Scientist: The target is acyloxyacyl hydrolase from Pseudomonadota: MAALTLALVGLQHAHAMDVTIGVGQSSESEMVYRLGLQWDFQRSWWETSTGRLTGYWDTAYSYWQGDQTSSNHSLSLSPVFVYEFAGERFRPYIEAGIGVAAFADTEIEDRDLGSSFQFEDRLGLGVRFGADQDLGLRVIHYSNAGLKNPNDGVEVYSLYYRMGF

The starting minibinder is: DILVLVLATHAYLLFSLTAGIMHDPDDEDGLDDEEKEEARKAGEAHLAKLLKLTLDLSAYMFTHDDHH

Co-folded model of the target and the binder:
Amino acid sequence: MAALTLALVGLQHAHAMDVTIGVGQSSESEMVYRLGLQWDFQRSWWETSTGRLTGYWDTAYSYWQGDQTSSNHSLSLSPVFVYEFAGERFRPYIEAGIGVAAFADTEIEDRDLGSSFQFEDRLGLGVRFGADQDLGLRVIHYSNAGLKNPNDGVEVYSLYYRMGF
Amino acid sequence: DILVLVLATHAYLLFSLTAGIMHDPDDEDGLDDEEKEEARKAGEAHLAKLLKLTLDLSAYMFTHDDHH
């Protein structure tokens, strides 16, 4: 934790850290609450009057409210590419990212993740507005890619809000 | 082996995004305009490969688990 914390602090030197909150439902219909930090790449590519490609690093804690099983916890770290369309008040975007996560427990309701380590895969869309706000929809999939059996996987469908500092 | 490929691809993406792709060649003081342009084109080509890989891997990973 200390080494990861120090690495994340080093990324913050660019004043691009944002806080996110998310609420969603897993593919087992349990509620999942996410609290995250995002660090913008501070780089963009293919800038045109249509839009630009950029991205961010995401690290987050998720609380999985158990119904049939006890609650679970996960930590994740993922780079995310964002294509942001041009706009003055509202800037729509799409995003895709892949990364890693660690779960405190391998059991989520009727699913067995097989291992605490999971890959995190994200697709999303939303709208950026105001100076530094964002509202979006995400689907996130977790799988260990066959590193251990079983590999039941789990998906989260969420609404998420980002606020910059 | 598909598992090895998935693992190698994730590692390559994570390493590439922490390594040099975030460096803006226009900030390099030791490069002339032609060198900056060539570095920018190479960086954009590398970015395009990373983006394609991210999208392809995402599509693969969303459909591959043992859930029944």

All structures and outcomes here are computed, not measured. What does L50R+F62T do?

Colleague: The modelled interface deteriorates. Binder Phe62 originally lies against target Asp121, Arg122, Leu123, Val139 and His141, while binder Leu50 grazes target Phe81. The variant cannot be placed reliably, so the lost ring and added charge are only suspects.

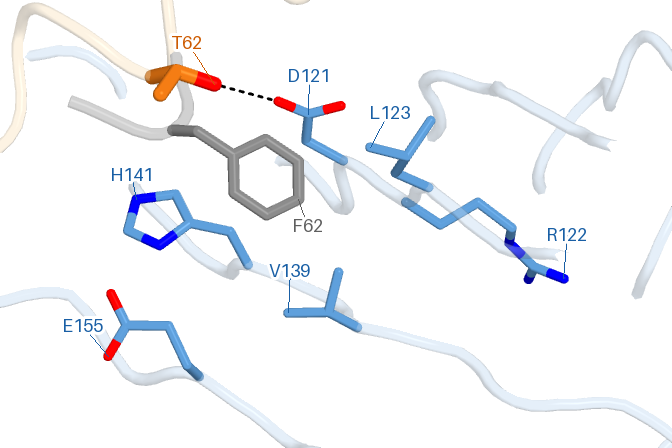
F62T near target Leu123, Val139 and His141, with the old side chain gray, the new orange and target residues blue. Dashes in these pictures mark polar contacts in a single prediction; the text goes by what most predictions agree on, which may be fewer bonds.

Scientist: And I21H+E44K+L50V+S58E?

Colleague: Again the modelled interface deteriorates, leaving the start as the parent, the design each step builds on. Its Ser58 sits just against target Gly97, Ile98 and Arg122, where glutamate might fit poorly, but four substitutions and an uncertain pose leave the cause open.

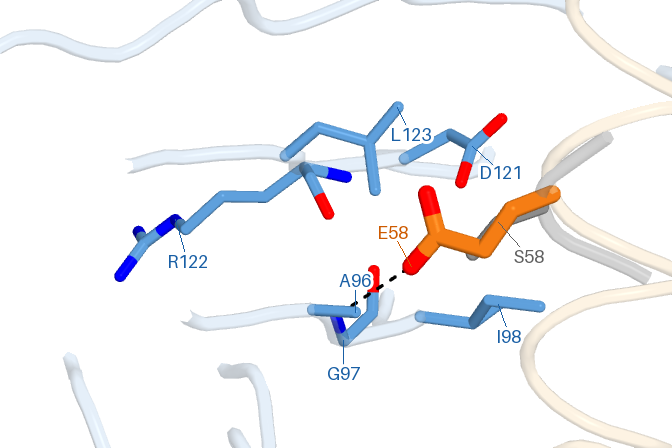
S58E near target Gly97, Ile98 and Arg122.

Scientist: What about T18W+M22L?

Colleague: The modelled interface is essentially unchanged. Leucine keeps methionine's hydrophobic contacts with target Phe41 and Trp45. Tryptophan, despite its size, loses threonine's contact with target Trp57. The parent stays.

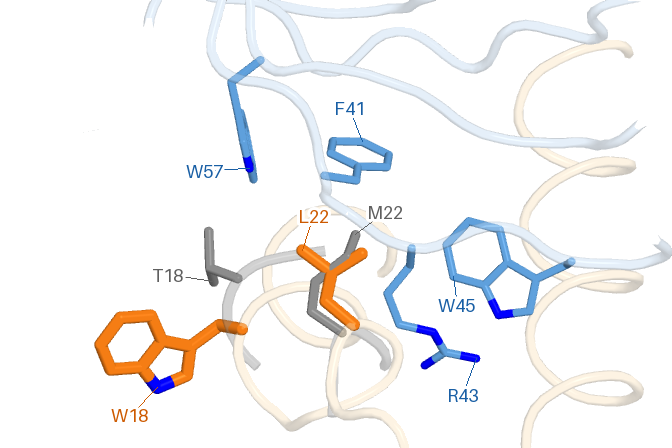
T18W+M22L near target Phe41, Trp45 and Trp57.

Scientist: How does V6M+L14R+F62G+D66N fare?

Colleague: The modelled interface deteriorates, with no dependable pose. Arginine puts a charge where leucine met target Trp57 and Pro79, and glycine removes the binder's Phe62 ring. Either could hurt, though neither is isolated.

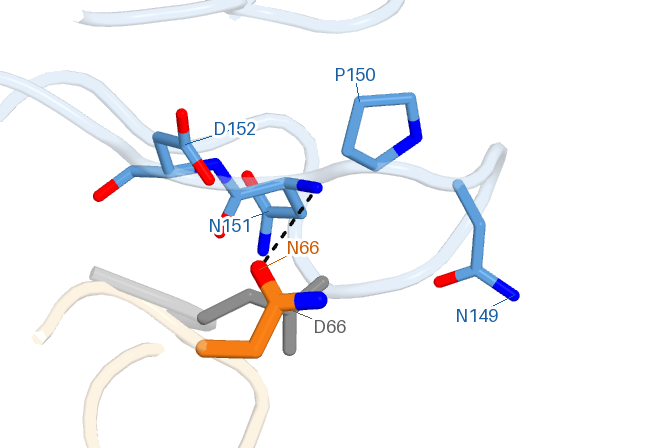
D66N near target Asn151 and Asp152.

Scientist: And L7A+G43E+S58A+H68Q?

Colleague: The modelled interface improves greatly, and this becomes the parent. Where glycine made no lasting contact, binder Glu43 forms a salt bridge with target Arg43 and a hydrogen bond to target Trp45. Binder Ala7 still meets target Phe119 and Leu147, while binder Ala58 and Gln68 brush target Leu123 and Asn149, respectively. Binder Asp66 also gains hydrogen bonds to target His141 and Ser143. The credit cannot be divided among the four substitutions.

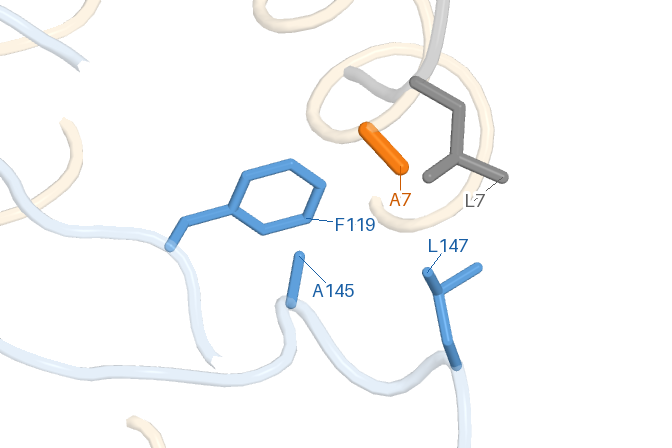
L7A near target Phe119, Ala145 and Leu147.

Scientist: What happens with I21V+E43F?

Colleague: The modelled interface holds about level, so the parent stays. Valine, like isoleucine, touches target Phe41. Phenylalanine gives up glutamate's polar bonds but rests against target Trp45, which may compensate.

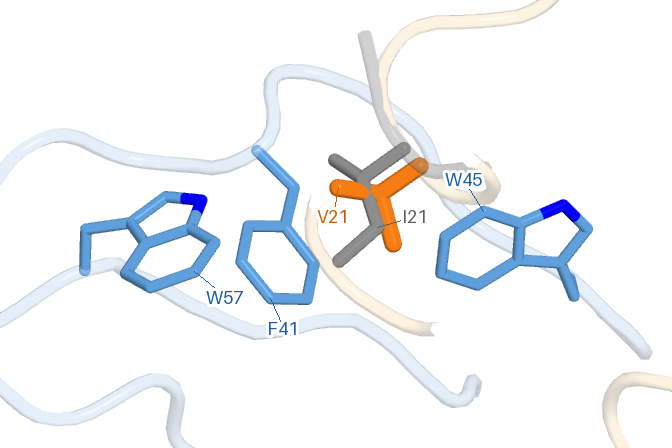
I21V near target Phe41, Trp45 and Trp57.

Scientist: And L55Y+M61N?

Colleague: This step makes the modelled interface deteriorate. Tyrosine loses leucine's faint contact with target Ala96. Binder Met61 packed against target Asp121 and His141; asparagine hydrogen-bonds to both, to the histidine through backbone. Meanwhile the binder's first helix loses contacts with target Phe119 and Ala145, perhaps outweighing those bonds.

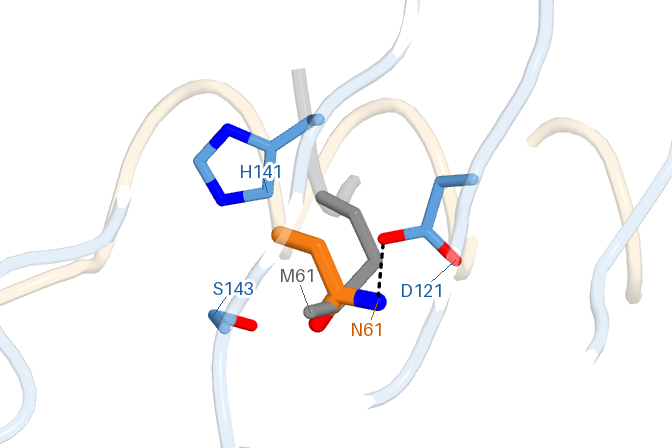
M61N near target Asp121, His141 and Ser143.

Scientist: What does E43V+F62I give?

Colleague: A large deterioration of the modelled interface, with no trustworthy pose. Valine cannot form the salt bridge, and branched isoleucine may not cover the target's strands as a flat ring does. Since losing the bridge was tolerated earlier, I suspect F62I more.

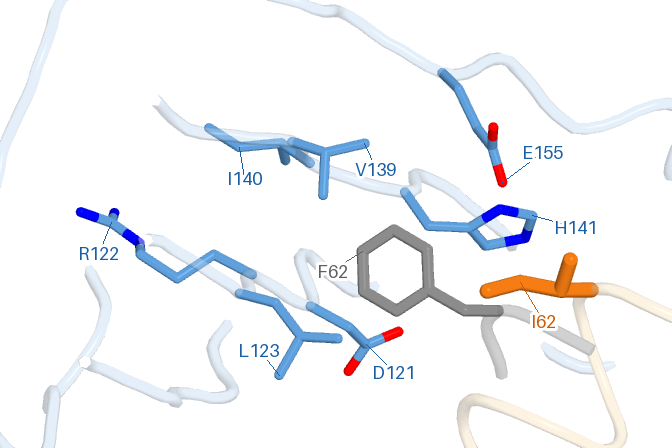
F62I laid onto the parent's pose, near target Leu123, Val139 and His141.

Scientist: And P25D+M61N?

Colleague: The modelled interface deteriorates. Binder position 25 only grazes target Arg43 either way. Asparagine again bonds to target Asp121, and the same first-helix contacts disappear. Two similar results with different partners suggest that methionine's longer, nonpolar chain suits this spot better.

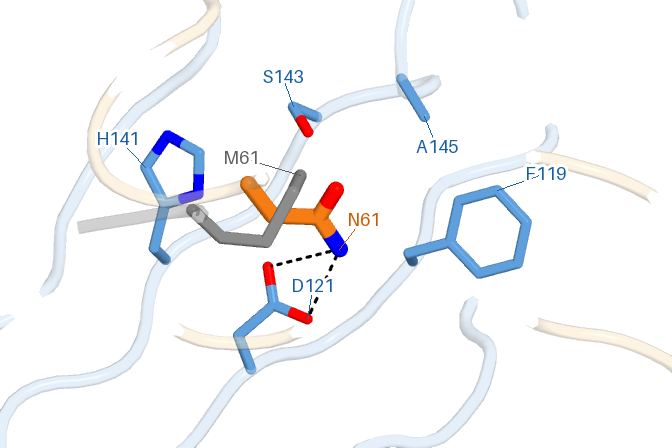
M61N near target Phe119, Asp121, His141 and Ala145.

Scientist: How about L3P+L14F?

Colleague: The modelled interface improves, and both substitutions carry forward. Binder Leu14 touched target Pro79, Ile98 and Gly99; phenylalanine spans target Trp57, Leu77, Pro79, Gly99 and Val100. Proline keeps the contact with target Gly146 but drops Ala145. The ring's broader hydrophobic coverage is a plausible cause, though not an isolated one.

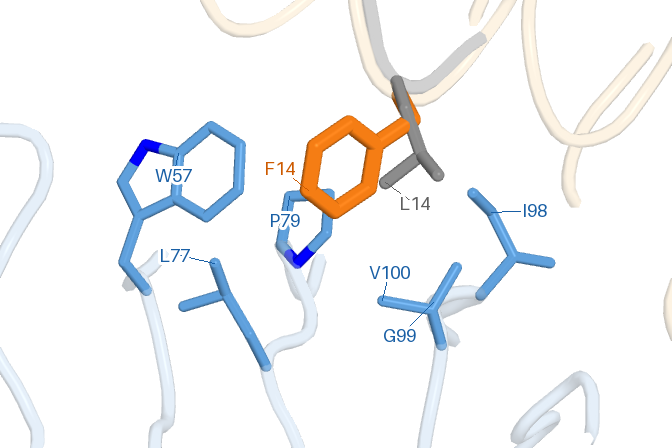
L14F near target Trp57, Leu77, Pro79 and Val100.

Scientist: And A48L+A58Y?

Colleague: Against the new parent, the modelled interface deteriorates. Leucine meets target Trp46, as alanine did. Tyrosine replaces a light touch on target Leu123 with wider packing and hydrogen bonds to the backbone of target Gly97 and Arg122. However, the binder's first helix loses contacts with target Phe119, Ile98 and Trp57, so the bulk may displace it.

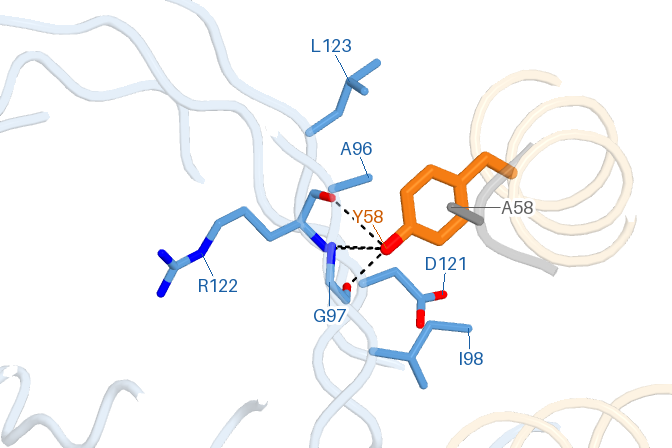
A58Y near target Gly97, Ile98, Arg122 and Leu123.

Scientist: What comes of E43Y+L47N?

Colleague: Here too the modelled interface deteriorates. Binder Leu47 nestled among target Trp45, Trp46, Leu53 and Phe81; polar asparagine keeps only Trp45, probably a poor match for this greasy patch. Tyrosine also trades glutamate's bonds to target Arg43 and Trp45 for glancing contact.

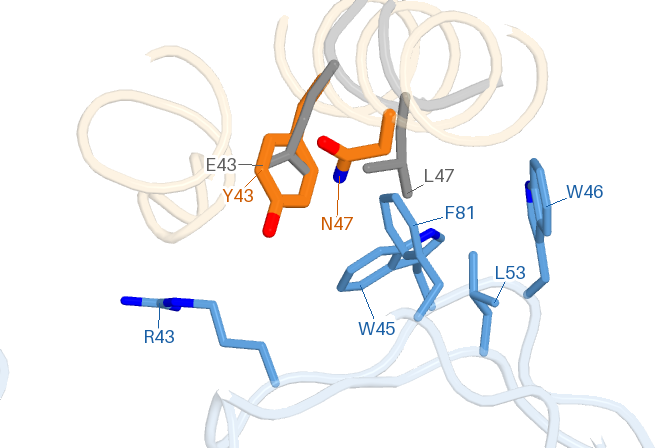
E43Y+L47N near target Arg43, Trp45, Trp46 and Phe81.

Scientist: And P3K+V4K+F62W+D66N?

Colleague: The modelled interface deteriorates sharply. Tryptophan retains target Val139, His141 and Glu155 but loses Asp121, Arg122, Leu123 and Ile140. Asparagine exchanges aspartate's hydrogen bonds to target His141 and Ser143 for a backbone bond with target Asn151. The lysines add no contacts. Both the lost packing and the lost bonds may matter.

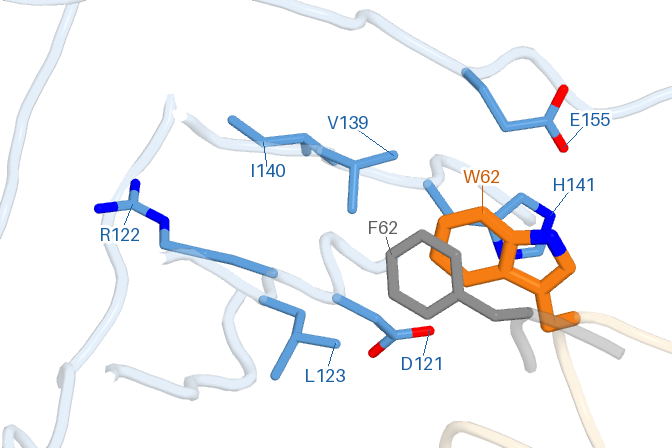
F62W near target Leu123, Val139, His141 and Glu155.

Scientist: What about P3T+H10L?

Colleague: There is a large deterioration in the modelled interface. Binder His10 packed against target Ile98 and Phe119 while hydrogen-bonding to target Asp121. Leucine keeps that hydrophobic packing but cannot make the bond. Threonine bonds to the backbone of target Ala145 and Leu147, yet binder Ala7 loses target Phe119 and Leu147. Either substitution could be shifting the helix.

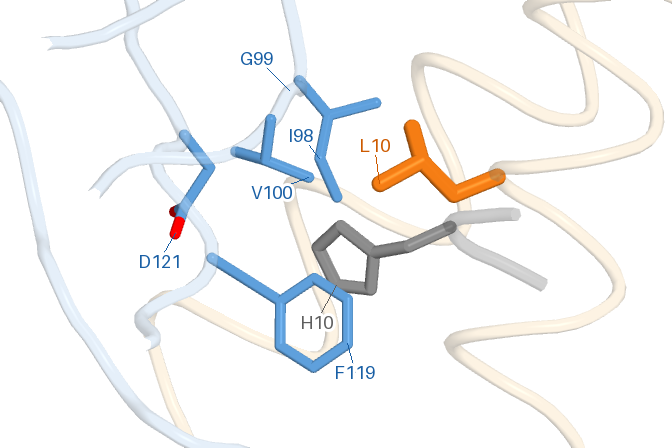
H10L near target Ile98, Phe119 and Asp121.

Scientist: And R40K+A58Q?

Colleague: The modelled interface deteriorates, and the parent stays. Binder position 40 makes no consistent contact either way. Glutamine reaches target Ala96 and, like tyrosine earlier, bonds to the backbone of target Gly97 and Arg122, while binder Leu51 loses target Leu53. These contacts hardly explain the result, though crowding is possible.

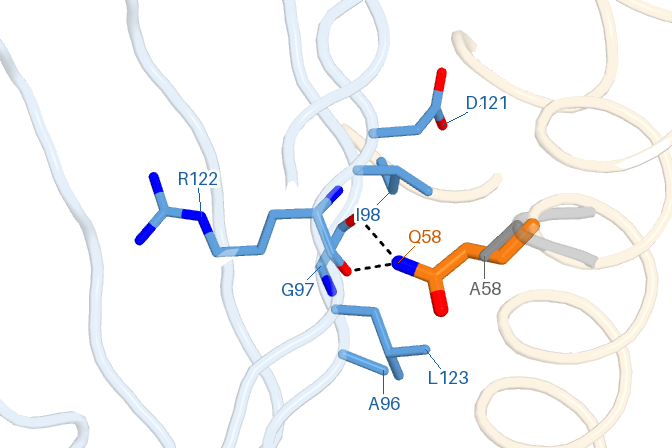
A58Q near target Ala96, Gly97 and Arg122.

Scientist: How does G20I+H67R fare?

Colleague: The modelled interface improves, and both are kept. Binder Gly20 had no stable contact; isoleucine leans on target Trp45 and makes a backbone hydrogen bond to target Arg43. Binder His67 only skimmed target Asn151 and Asp152; the longer arginine forms a salt bridge with target Glu28 and lies against target Asp152 and Arg111, despite the latter's like charge. Either substitution could supply the gain.

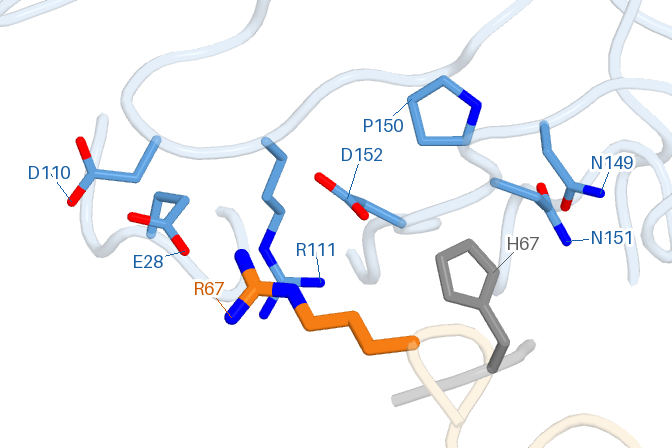
H67R near target Glu28, Arg111 and Asp152.

Scientist: Which design ranks highest overall?

Colleague: That one, whose modelled interface improves greatly on the start. It carries L3P+L7A+L14F+G20I+G43E+S58A+H67R+H68Q: DIPVLVAATHAYLFFSLTAIIMHDPDDEDGLDDEEKEEARKAEEAHLAKLLKLTLDLAAYMFTHDDRQ

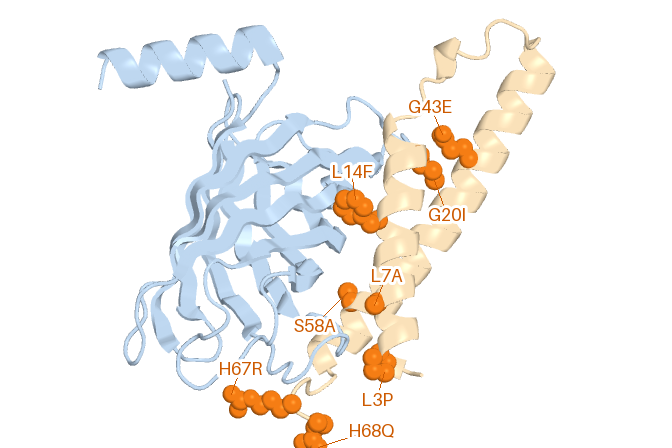
The final complex, target pale blue and binder pale orange, with side chains that differ from the start as orange spheres.

Scientist: So what does this target want from a binder?

Colleague: The predictions favor two helices with well-fitted hydrophobic faces and a few specific polar contacts, though every preference is inferred from combined substitutions.

On the binder's first helix, they favor histidine at 10, bonding to target Asp121, phenylalanine at 14 over target Pro79, and isoleucine at 20 against target Trp45. On the second, they favor leucine at 47 among the target's aromatics, a small residue at 58, methionine at 61, and phenylalanine at 62 across target Leu123, Val139 and His141. Binder Glu43 pairs with target Arg43, although phenylalanine appears tolerated there. In the binder's tail, they favor Asp66 facing target His141 and Ser143, and arginine at 67 reaching target Glu28.

They disfavor replacing binder Phe62, even with another hydrophobic residue, adding bulk at binder position 58, and putting polar side chains at binder positions 14, 47 or 61. Extra hydrogen bonds are no guarantee of better predicted binding when packing elsewhere is lost.